Side-chain choices for a minibinder against an ANP32 protein

How does a small protein grip a surface that mixes backbone groups needing hydrogen bonds, oily side chains and negative charges? That is the problem at this site on our target, a member of the acidic leucine-rich nuclear phosphoprotein 32 (ANP32) family.

The target sequence: AEFVNLEFLSLINVGLISVSNLPKLPKLKKLELSDNRICGGLDMLAEKLPNLTHLNLSGNKLKDISTLEPLKKLECLKSLDLFNCEVTNLNDYRESVFKLLPQLTYLDGYDREDREAPDSDAEVDGVDEEEDDEGESGS

The starting minibinder, 66 residues long: DSYRVSITGSENTVLEEIVIRDGKLVLKLPDGTMEIDPAEDPDRPKEYLLVTDKGQVYYARIIRLN

The predicted pose of the binder on its target:
């Protein structure tokens, strides 16, 4: 096959400022864009990645809840990570995001009731004892 | 077949665009382009160091999922 059929795409720390720099990937389920320079323009995601279920925008330049509005059109979106974006410092941040995105189950690794996402959905950082099968934790 | 592509830059890297051309991922950088062919390589995972003319370094991995 000459066409790329991606289910995962990770572009960490590559200086992206716009998601319009991404190709159309209709099979993509998970998109990792950590540590880039994205500050908005998320409207292209629904057009290019209609089946996306997991989006990680941690460490980007998102400041306002309104910049997340286009994510409403990602109807399959289950998990969104925004760690280290300025938007997380807003009053009522979690409430505002869940209200804006009613399809969303997990924000920053936790649901509306502060329950942690399963390892298969989020691969939440720093959780040693649940998924890491590399020996036993110290005791 | 499904694939996972992971591209990680170094400090101060700039990726201008990723396009699909002739079944390849084409990375457009300020100093040129790099091509990654994730679909035809039986040697998986496939890893690259991509070095631009200005010395920017990108680490790329391609993994077949299914």
């Amino acid at each position: 096959a000459e066409f790329v059929n991606l289910e995962f795409l990770s572009l960490i720390n590559v200086g992206l400022i716009s998601v319009s720099n991404l190709p159309k990937l209709p099979k993509l389920k998970k998109l990792e864009l950590s540590d880039n320079r994205i500050c908005g323009g998320l409207d292209m995601l629904a057009e290019k990645l209609p089946n996306l279920t997991h989006l990680n925008l941690s460490g980007n330049k998102l400041k306002d809840i309104s910049t997340l509005e286009p994510l409403k059109k990602l109807e399959c979106l289950k998990s969104l990570d925004l760690f280290n974006c300025e938007v997380t410092n807003l009053n009522d941040y979690r409430e505002s995001v869940f209200k804006l995105l009613p399809q969303l189950t997990y924000l920053d690794g936790y649901d509306r009731e502060d329950r942690e996402a399963p390892d298969s959905d989020a691969e939440v950082d720093g959780v040693d004892e649940e998924e890491d099968d590399e020996g036993e934790s110290g005791s | 077949d499904s694939y996972r592509v992971s591209i990680t830059g170094s400090e101060n890297t700039v990726l201008e665009e990723i396009v699909i051309r002739d079944g390849k991922l084409v990375l457009k950088l300020p100093d040129g382009t790099m091509e990654i062919d994730p679909a035809e390589d039986p040697d998986r995972p496939k890893e690259y160091l991509l070095v631009t003319d200005k010395g920017q370094v990108y680490y790329a991995r391609i993994i077949r999922l299914n």

All structures and binding effects here are predicted by computer, not measured in a laboratory. Each candidate is made from the best design so far and compared with it.

1. Is I36L predicted to make this binder stickier? Result: Yes, stickier, and the change is kept. In the binder's fourth strand, Ile36 has no steady target contact, while leucine just grazes target Phe3. Elsewhere, binder Asp1, Thr13 and Leu15 gain contacts with target Asn5, Val14 and Leu11 respectively, and binder Tyr58 leaves target Val14. The benefit may therefore be indirect.

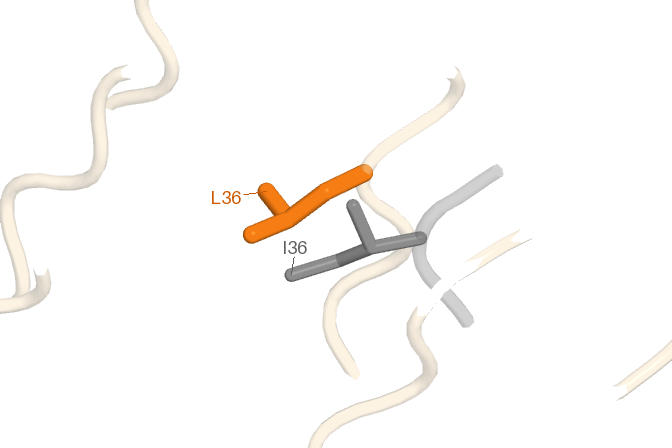
I36L, with no target residue near enough to draw; close-ups show the old side chain in gray, the new in orange and target residues in blue. Each close-up shows one of several predicted models, with close polar atoms joined by dashes; some don't hold up in repeat predictions, and the text doesn't count them.

2. What does E11K do to predicted affinity? Result: It leaves it about the same, so we keep Glu11. Either side chain in this binder loop only brushes target Asn13, which may be why reversing the charge matters so little.

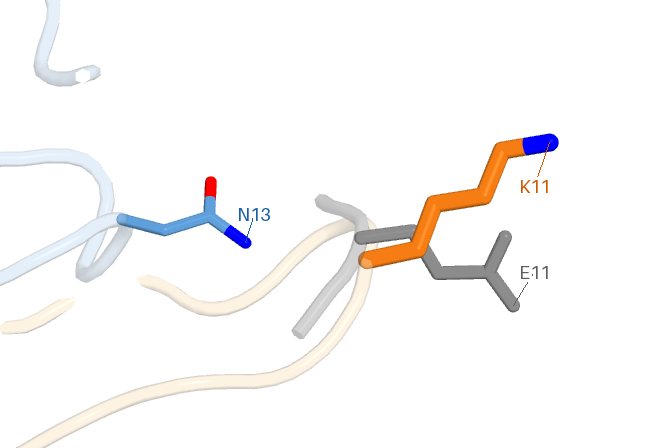
E11K beside target Asn13.

3. In which direction does S2D push modelled binding? Result: Downward, so Ser2 stays. This binder loop serine hydrogen-bonds to target Glu7. Aspartate still lies against that glutamate, but replaces the bond with a probably repulsive meeting of negative charges. Binder Ile18 also loses its backbone hydrogen bond with target Asn21.

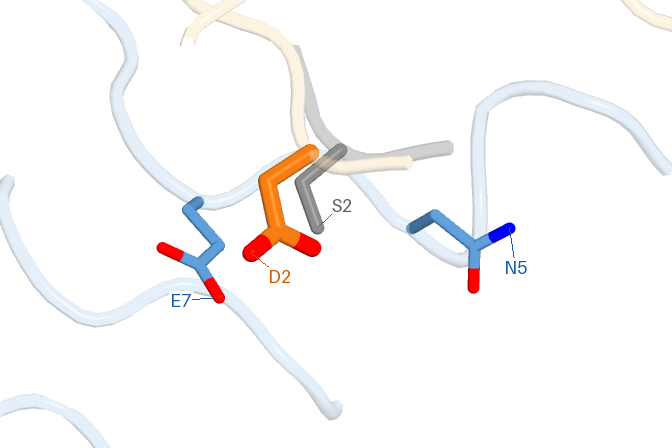
S2D with target Asn5 and Glu7.

4. Should we expect I18W to make the binder stickier? Result: No, far less sticky in the prediction, and it is set aside. Ile18, in the binder's second strand, rests against target Leu11 and Pro23 and pairs its backbone with target Asn21. The tryptophan candidate cannot be placed reliably, so crowding by the large ring is only a guess.

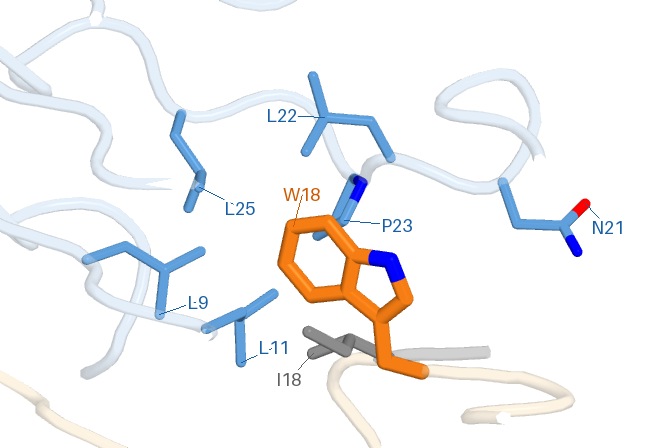
I18W among target Leu9, Leu11, Asn21, Leu22, Pro23 and Leu25.

5. A basic question: what does S10N do to computed affinity? Result: It raises it greatly, giving a new best design so far. Binder Ser10, in a loop, makes a backbone hydrogen bond to target Asn13, whereas asparagine hardly reaches that residue. Binder Thr13 loses its hydrogen bond to the same residue's backbone. These contacts do not explain the gain.

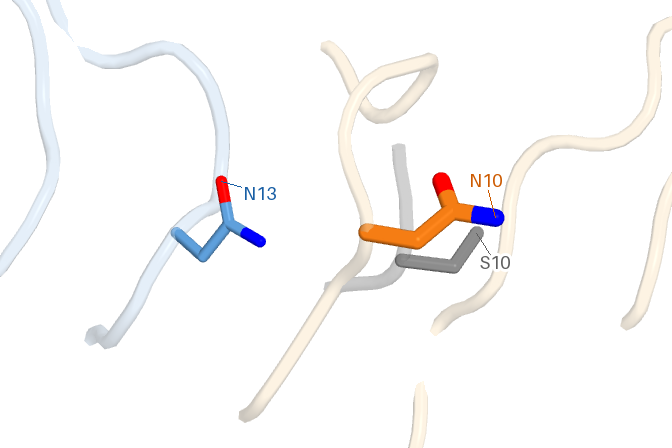
S10N near target Asn13, with the old binder laid onto the new pose.

6. Which way does L15V move predicted binding? Result: Downward, and we retain Leu15. This binder loop leucine touches target Leu11 and Val14. Valine preserves both the packing and the backbone hydrogen bond with Val14 but loses Leu11, presumably because it is one carbon shorter.

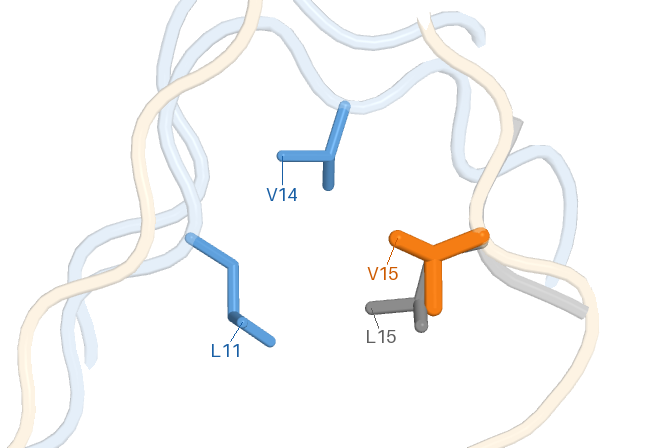
L15V with target Leu11 and Val14.

7. Does I18W make the modelled binder stickier now that it carries Asn10? Result: No, less sticky, so Ile18 remains. This time tryptophan lies against target Leu9, Leu11, Leu22, Pro23 and Leu25. However, binder residues 16 and 18 lose their backbone hydrogen bonds to target Asn21, and binder Leu15 loses target Leu11. The ring seems to gain oily contact at the expense of the surrounding fit.

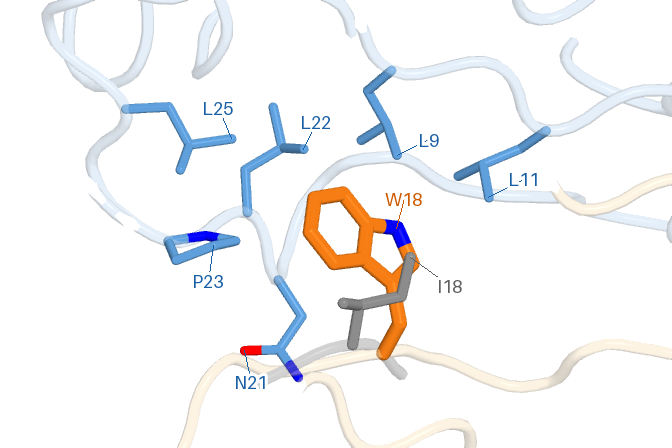
I18W shown with target Leu9, Leu11, Asn21, Leu22, Pro23 and Leu25.

8. What is V5K expected to do to affinity? Result: It reduces it sharply, and Val5 stays. In the binder's first strand, valine nestles against target Phe3, Leu6 and Leu9 while its backbone pairs with target Phe8 and Ser10. Lysine yields no trustworthy arrangement of the complex, plausibly because burying a charge among oily groups is costly.

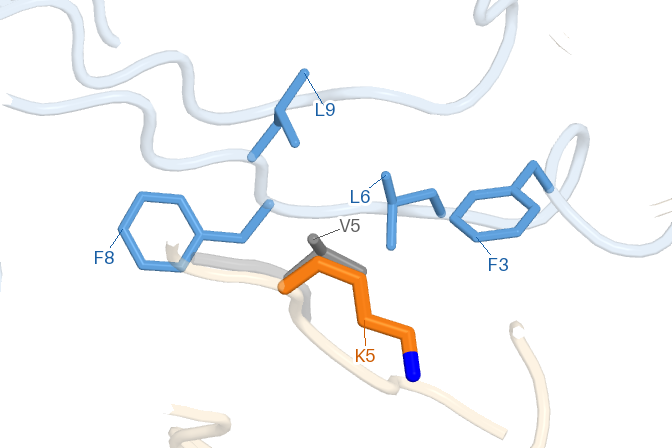
V5K among target Phe3, Leu6, Phe8 and Leu9.

9. In which direction does T13V push computed binding? Result: Steeply downward, so we keep Thr13. Both residues touch target Val14 from a binder loop, and binder Leu15 even gains contact with target Leu16, so the contacts leave the loss unexplained. Valine resembles threonine with a methyl in place of the hydroxyl, which suggests that the hydroxyl matters.

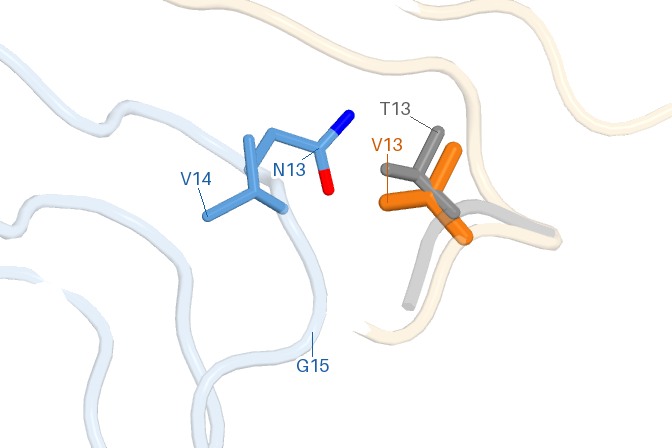
T13V with target Asn13, Val14 and Gly15.

10. Is G9M predicted to give a stickier binder? Result: No, a far less sticky one, and Gly9 stays. Just past the binder's first strand, this glycine hydrogen-bonds through its backbone to target Ile12 and Asn13. With methionine, the binder's placement becomes uncertain. Perhaps this loop needs glycine's small size or its unusual backbone freedom.

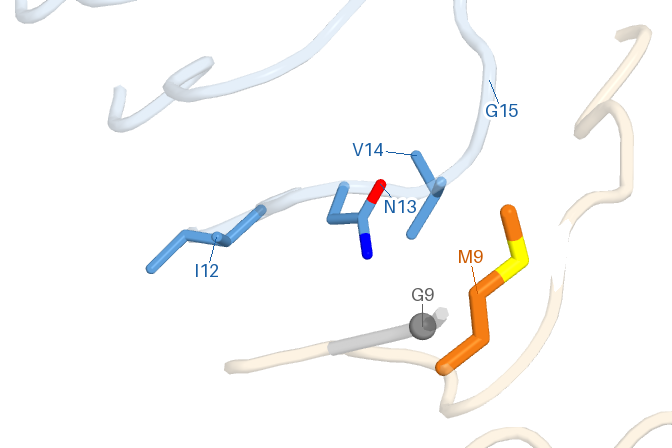
G9M beside target Ile12, Asn13, Val14 and Gly15.

11. What does L25W do to modelled affinity? Result: It reduces it, and the change is dropped. Binder Leu25, in the third strand, leans on target Phe3. Tryptophan also reaches the target's Leu6, Leu9 and Leu25, but binder Leu15 loses target Leu11. The extra bulk may disturb the seating of the rest of the interface.

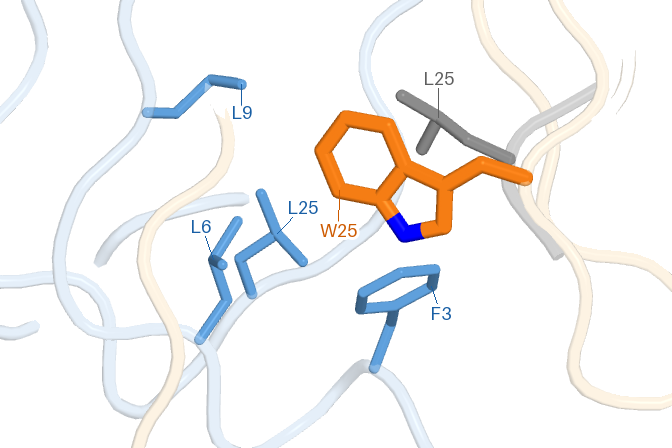
Binder L25W with target Phe3, Leu6, Leu9 and Leu25.

12. Where does E17V send predicted binding? Result: Far downward, so Glu17 remains. This glutamate in the binder's second strand lies against target Asn21, and the valine candidate has no dependable bound structure. A long polar side chain may suit that neighbor better, but the contact alone cannot account for so large a loss.

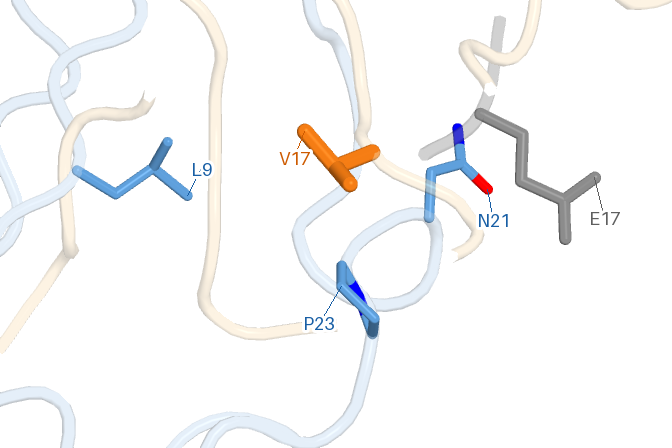
E17V laid onto the earlier design's pose, with target Leu9, Asn21 and Pro23.

13. Does S6D make the binder stickier in the model? Result: Yes, stickier, and this becomes the best design so far. In the binder's first strand, Ser6 only skims target Ser10, while aspartate settles against it. A somewhat larger polar group may fit better beside that serine, although no new hydrogen bond appears.

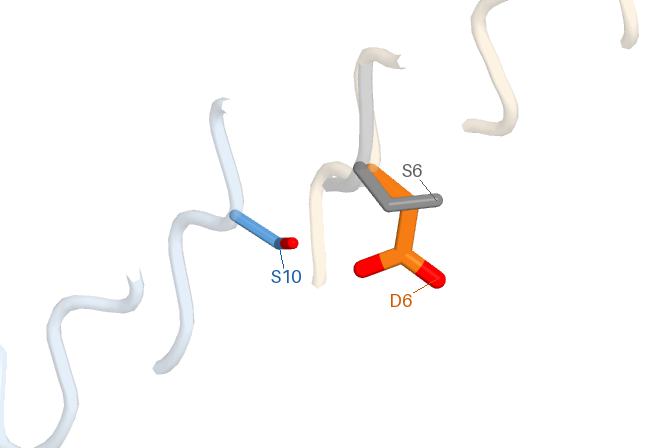
S6D beside target Ser10.

14. And what does I62T do to predicted affinity? Result: It raises it, and we carry the change forward. Both residues touch target Phe3 from the binder's sixth strand. Threonine is smaller and more polar, which might help if water reaches this position, but the unchanged contact offers no explanation.

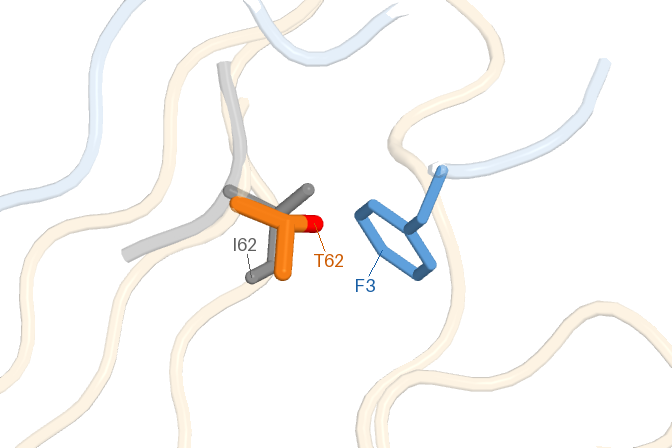
I62T beside target Phe3.

15. In which direction does T13S push modelled binding? Result: Nowhere much, so Thr13 stays. Serine preserves the binder loop's contact with target Val14, while binder Leu15 gains target Leu11 and Leu16. Recall the valine candidate: the comparison suggests that position 13 depends more on its hydroxyl than on its branched shape.

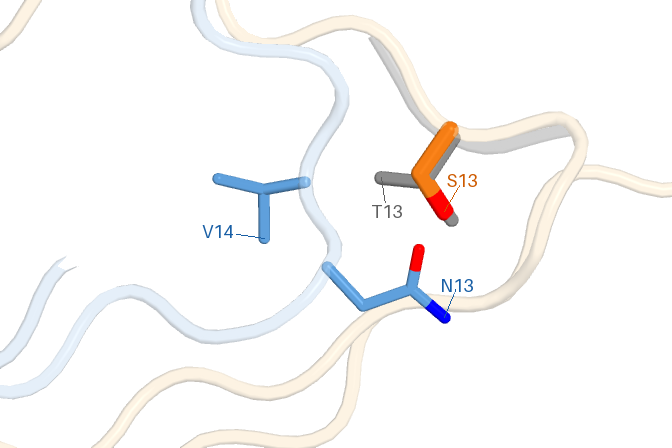
T13S with target Asn13 and Val14.

16. Is Y3R expected to make the binder stickier? Result: No, about equally sticky, and we retain Tyr3. In the binder's first strand, both residues touch target Leu6 and pair backbones with target Glu7. Arginine gives up target Ala1 but adds a backbone hydrogen bond with target Phe8. This position may work mainly through its backbone.

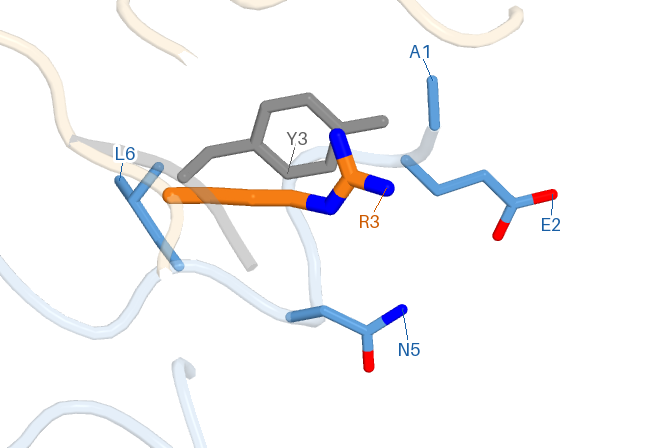
Y3R with target Ala1, Glu2, Asn5 and Leu6.

17. What happens to computed affinity with R4Y? Result: It falls, so Arg4 stays. This arginine in the binder's first strand lies against target Phe8 and forms a salt bridge with target Asp125. Tyrosine keeps the Phe8 contact but has no positive charge, making the lost bridge the likely cost.

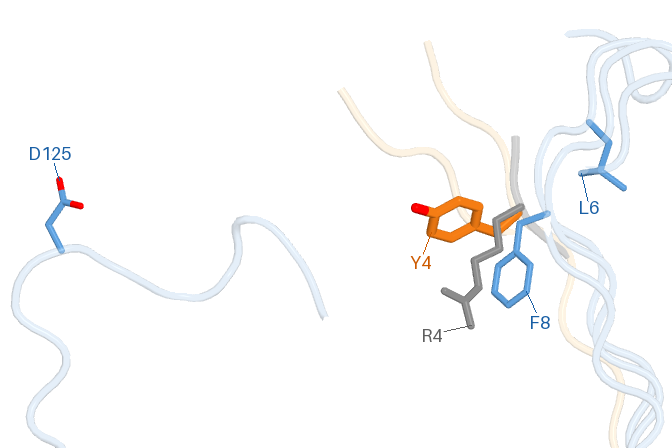
R4Y with target Leu6, Phe8 and Asp125.

18. Which way does I18R push predicted binding? Result: Sharply downward, and it is set aside. Binder Ile18 offers target Leu11 and Pro23 a compact hydrocarbon surface, whereas arginine gives no convincing placement. Taken with tryptophan, this suggests that the position tolerates neither a bulky ring nor a long charged chain.

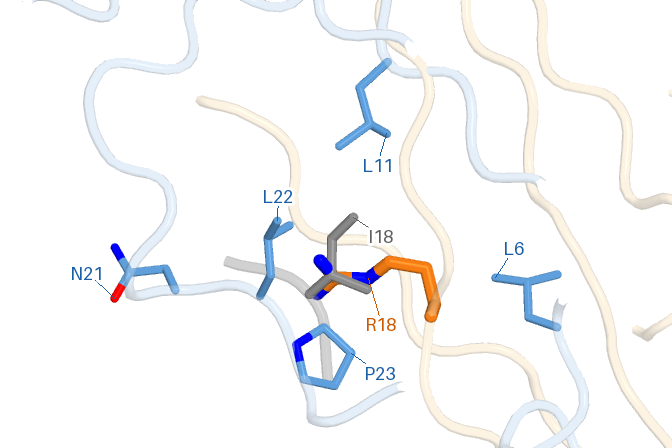
I18R laid onto the earlier design's pose, with target Leu6, Leu11, Asn21, Leu22 and Pro23.

19. Does G9S make the modelled binder stickier? Result: No, less sticky, so we keep Gly9. Serine hydrogen-bonds with target Asn13 but loses glycine's backbone pairing with target Ile12. Binder Thr8 picks up a bond to that Ile12 backbone, while binder Thr13 leaves target Val14. Even a small side chain appears to rearrange this loop unfavorably.

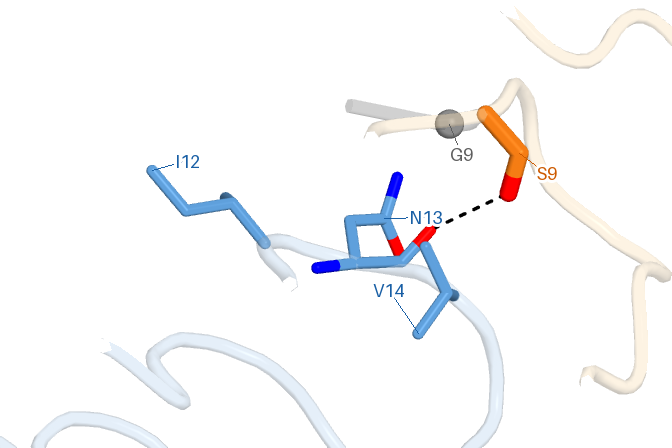
G9S with target Ile12, Asn13 and Val14.

The best design overall carries S6D+S10N+I36L+I62T and is predicted to bind far better than the start.

Its sequence: DSYRVDITGNENTVLEEIVIRDGKLVLKLPDGTMELDPAEDPDRPKEYLLVTDKGQVYYARTIRLN

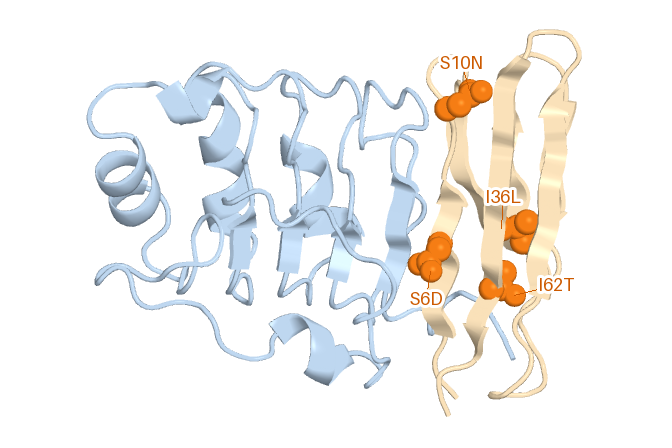
The whole final complex, with the target pale blue, the binder pale orange and the side chains that differ from the start as orange spheres.

So what does this target want from a binder? The predictions favor backbone pairing supported by well-sized oily side chains. Binder Tyr3, Val5, Ile7 and Gly9 pair along the target stretch from Glu7 to Ile12, while binder Leu15 and Ile18 pair with target Val14 and Asn21. Binder Val5 meets target Phe3, Leu6 and Leu9, and binder Ile7 and Ile18 share target Leu11. Binder Ile20, Leu25, Pro38 and Thr62 also gather around target Phe3.

On the binder, the predictions favor aliphatic side chains at 5, 18 and 25, leucine's reach at 15, glycine at 9 and a small hydroxyl-bearing residue at 13. They prefer glutamate to valine at 17, and arginine to tyrosine at 4, opposite target Asp125. They also favor binder Asp6, Asn10, Leu36 and Thr62, with the largest step coming from Asn10, though the contacts explain these gains poorly. Binder positions 3 and 11 tolerate the changes tried.

The same predictions argue against a negative charge at binder position 2 beside target Glu7, long charged residues at 5 or 18, and tryptophan at 18 or 25, where touching more of the target comes with weaker computed binding.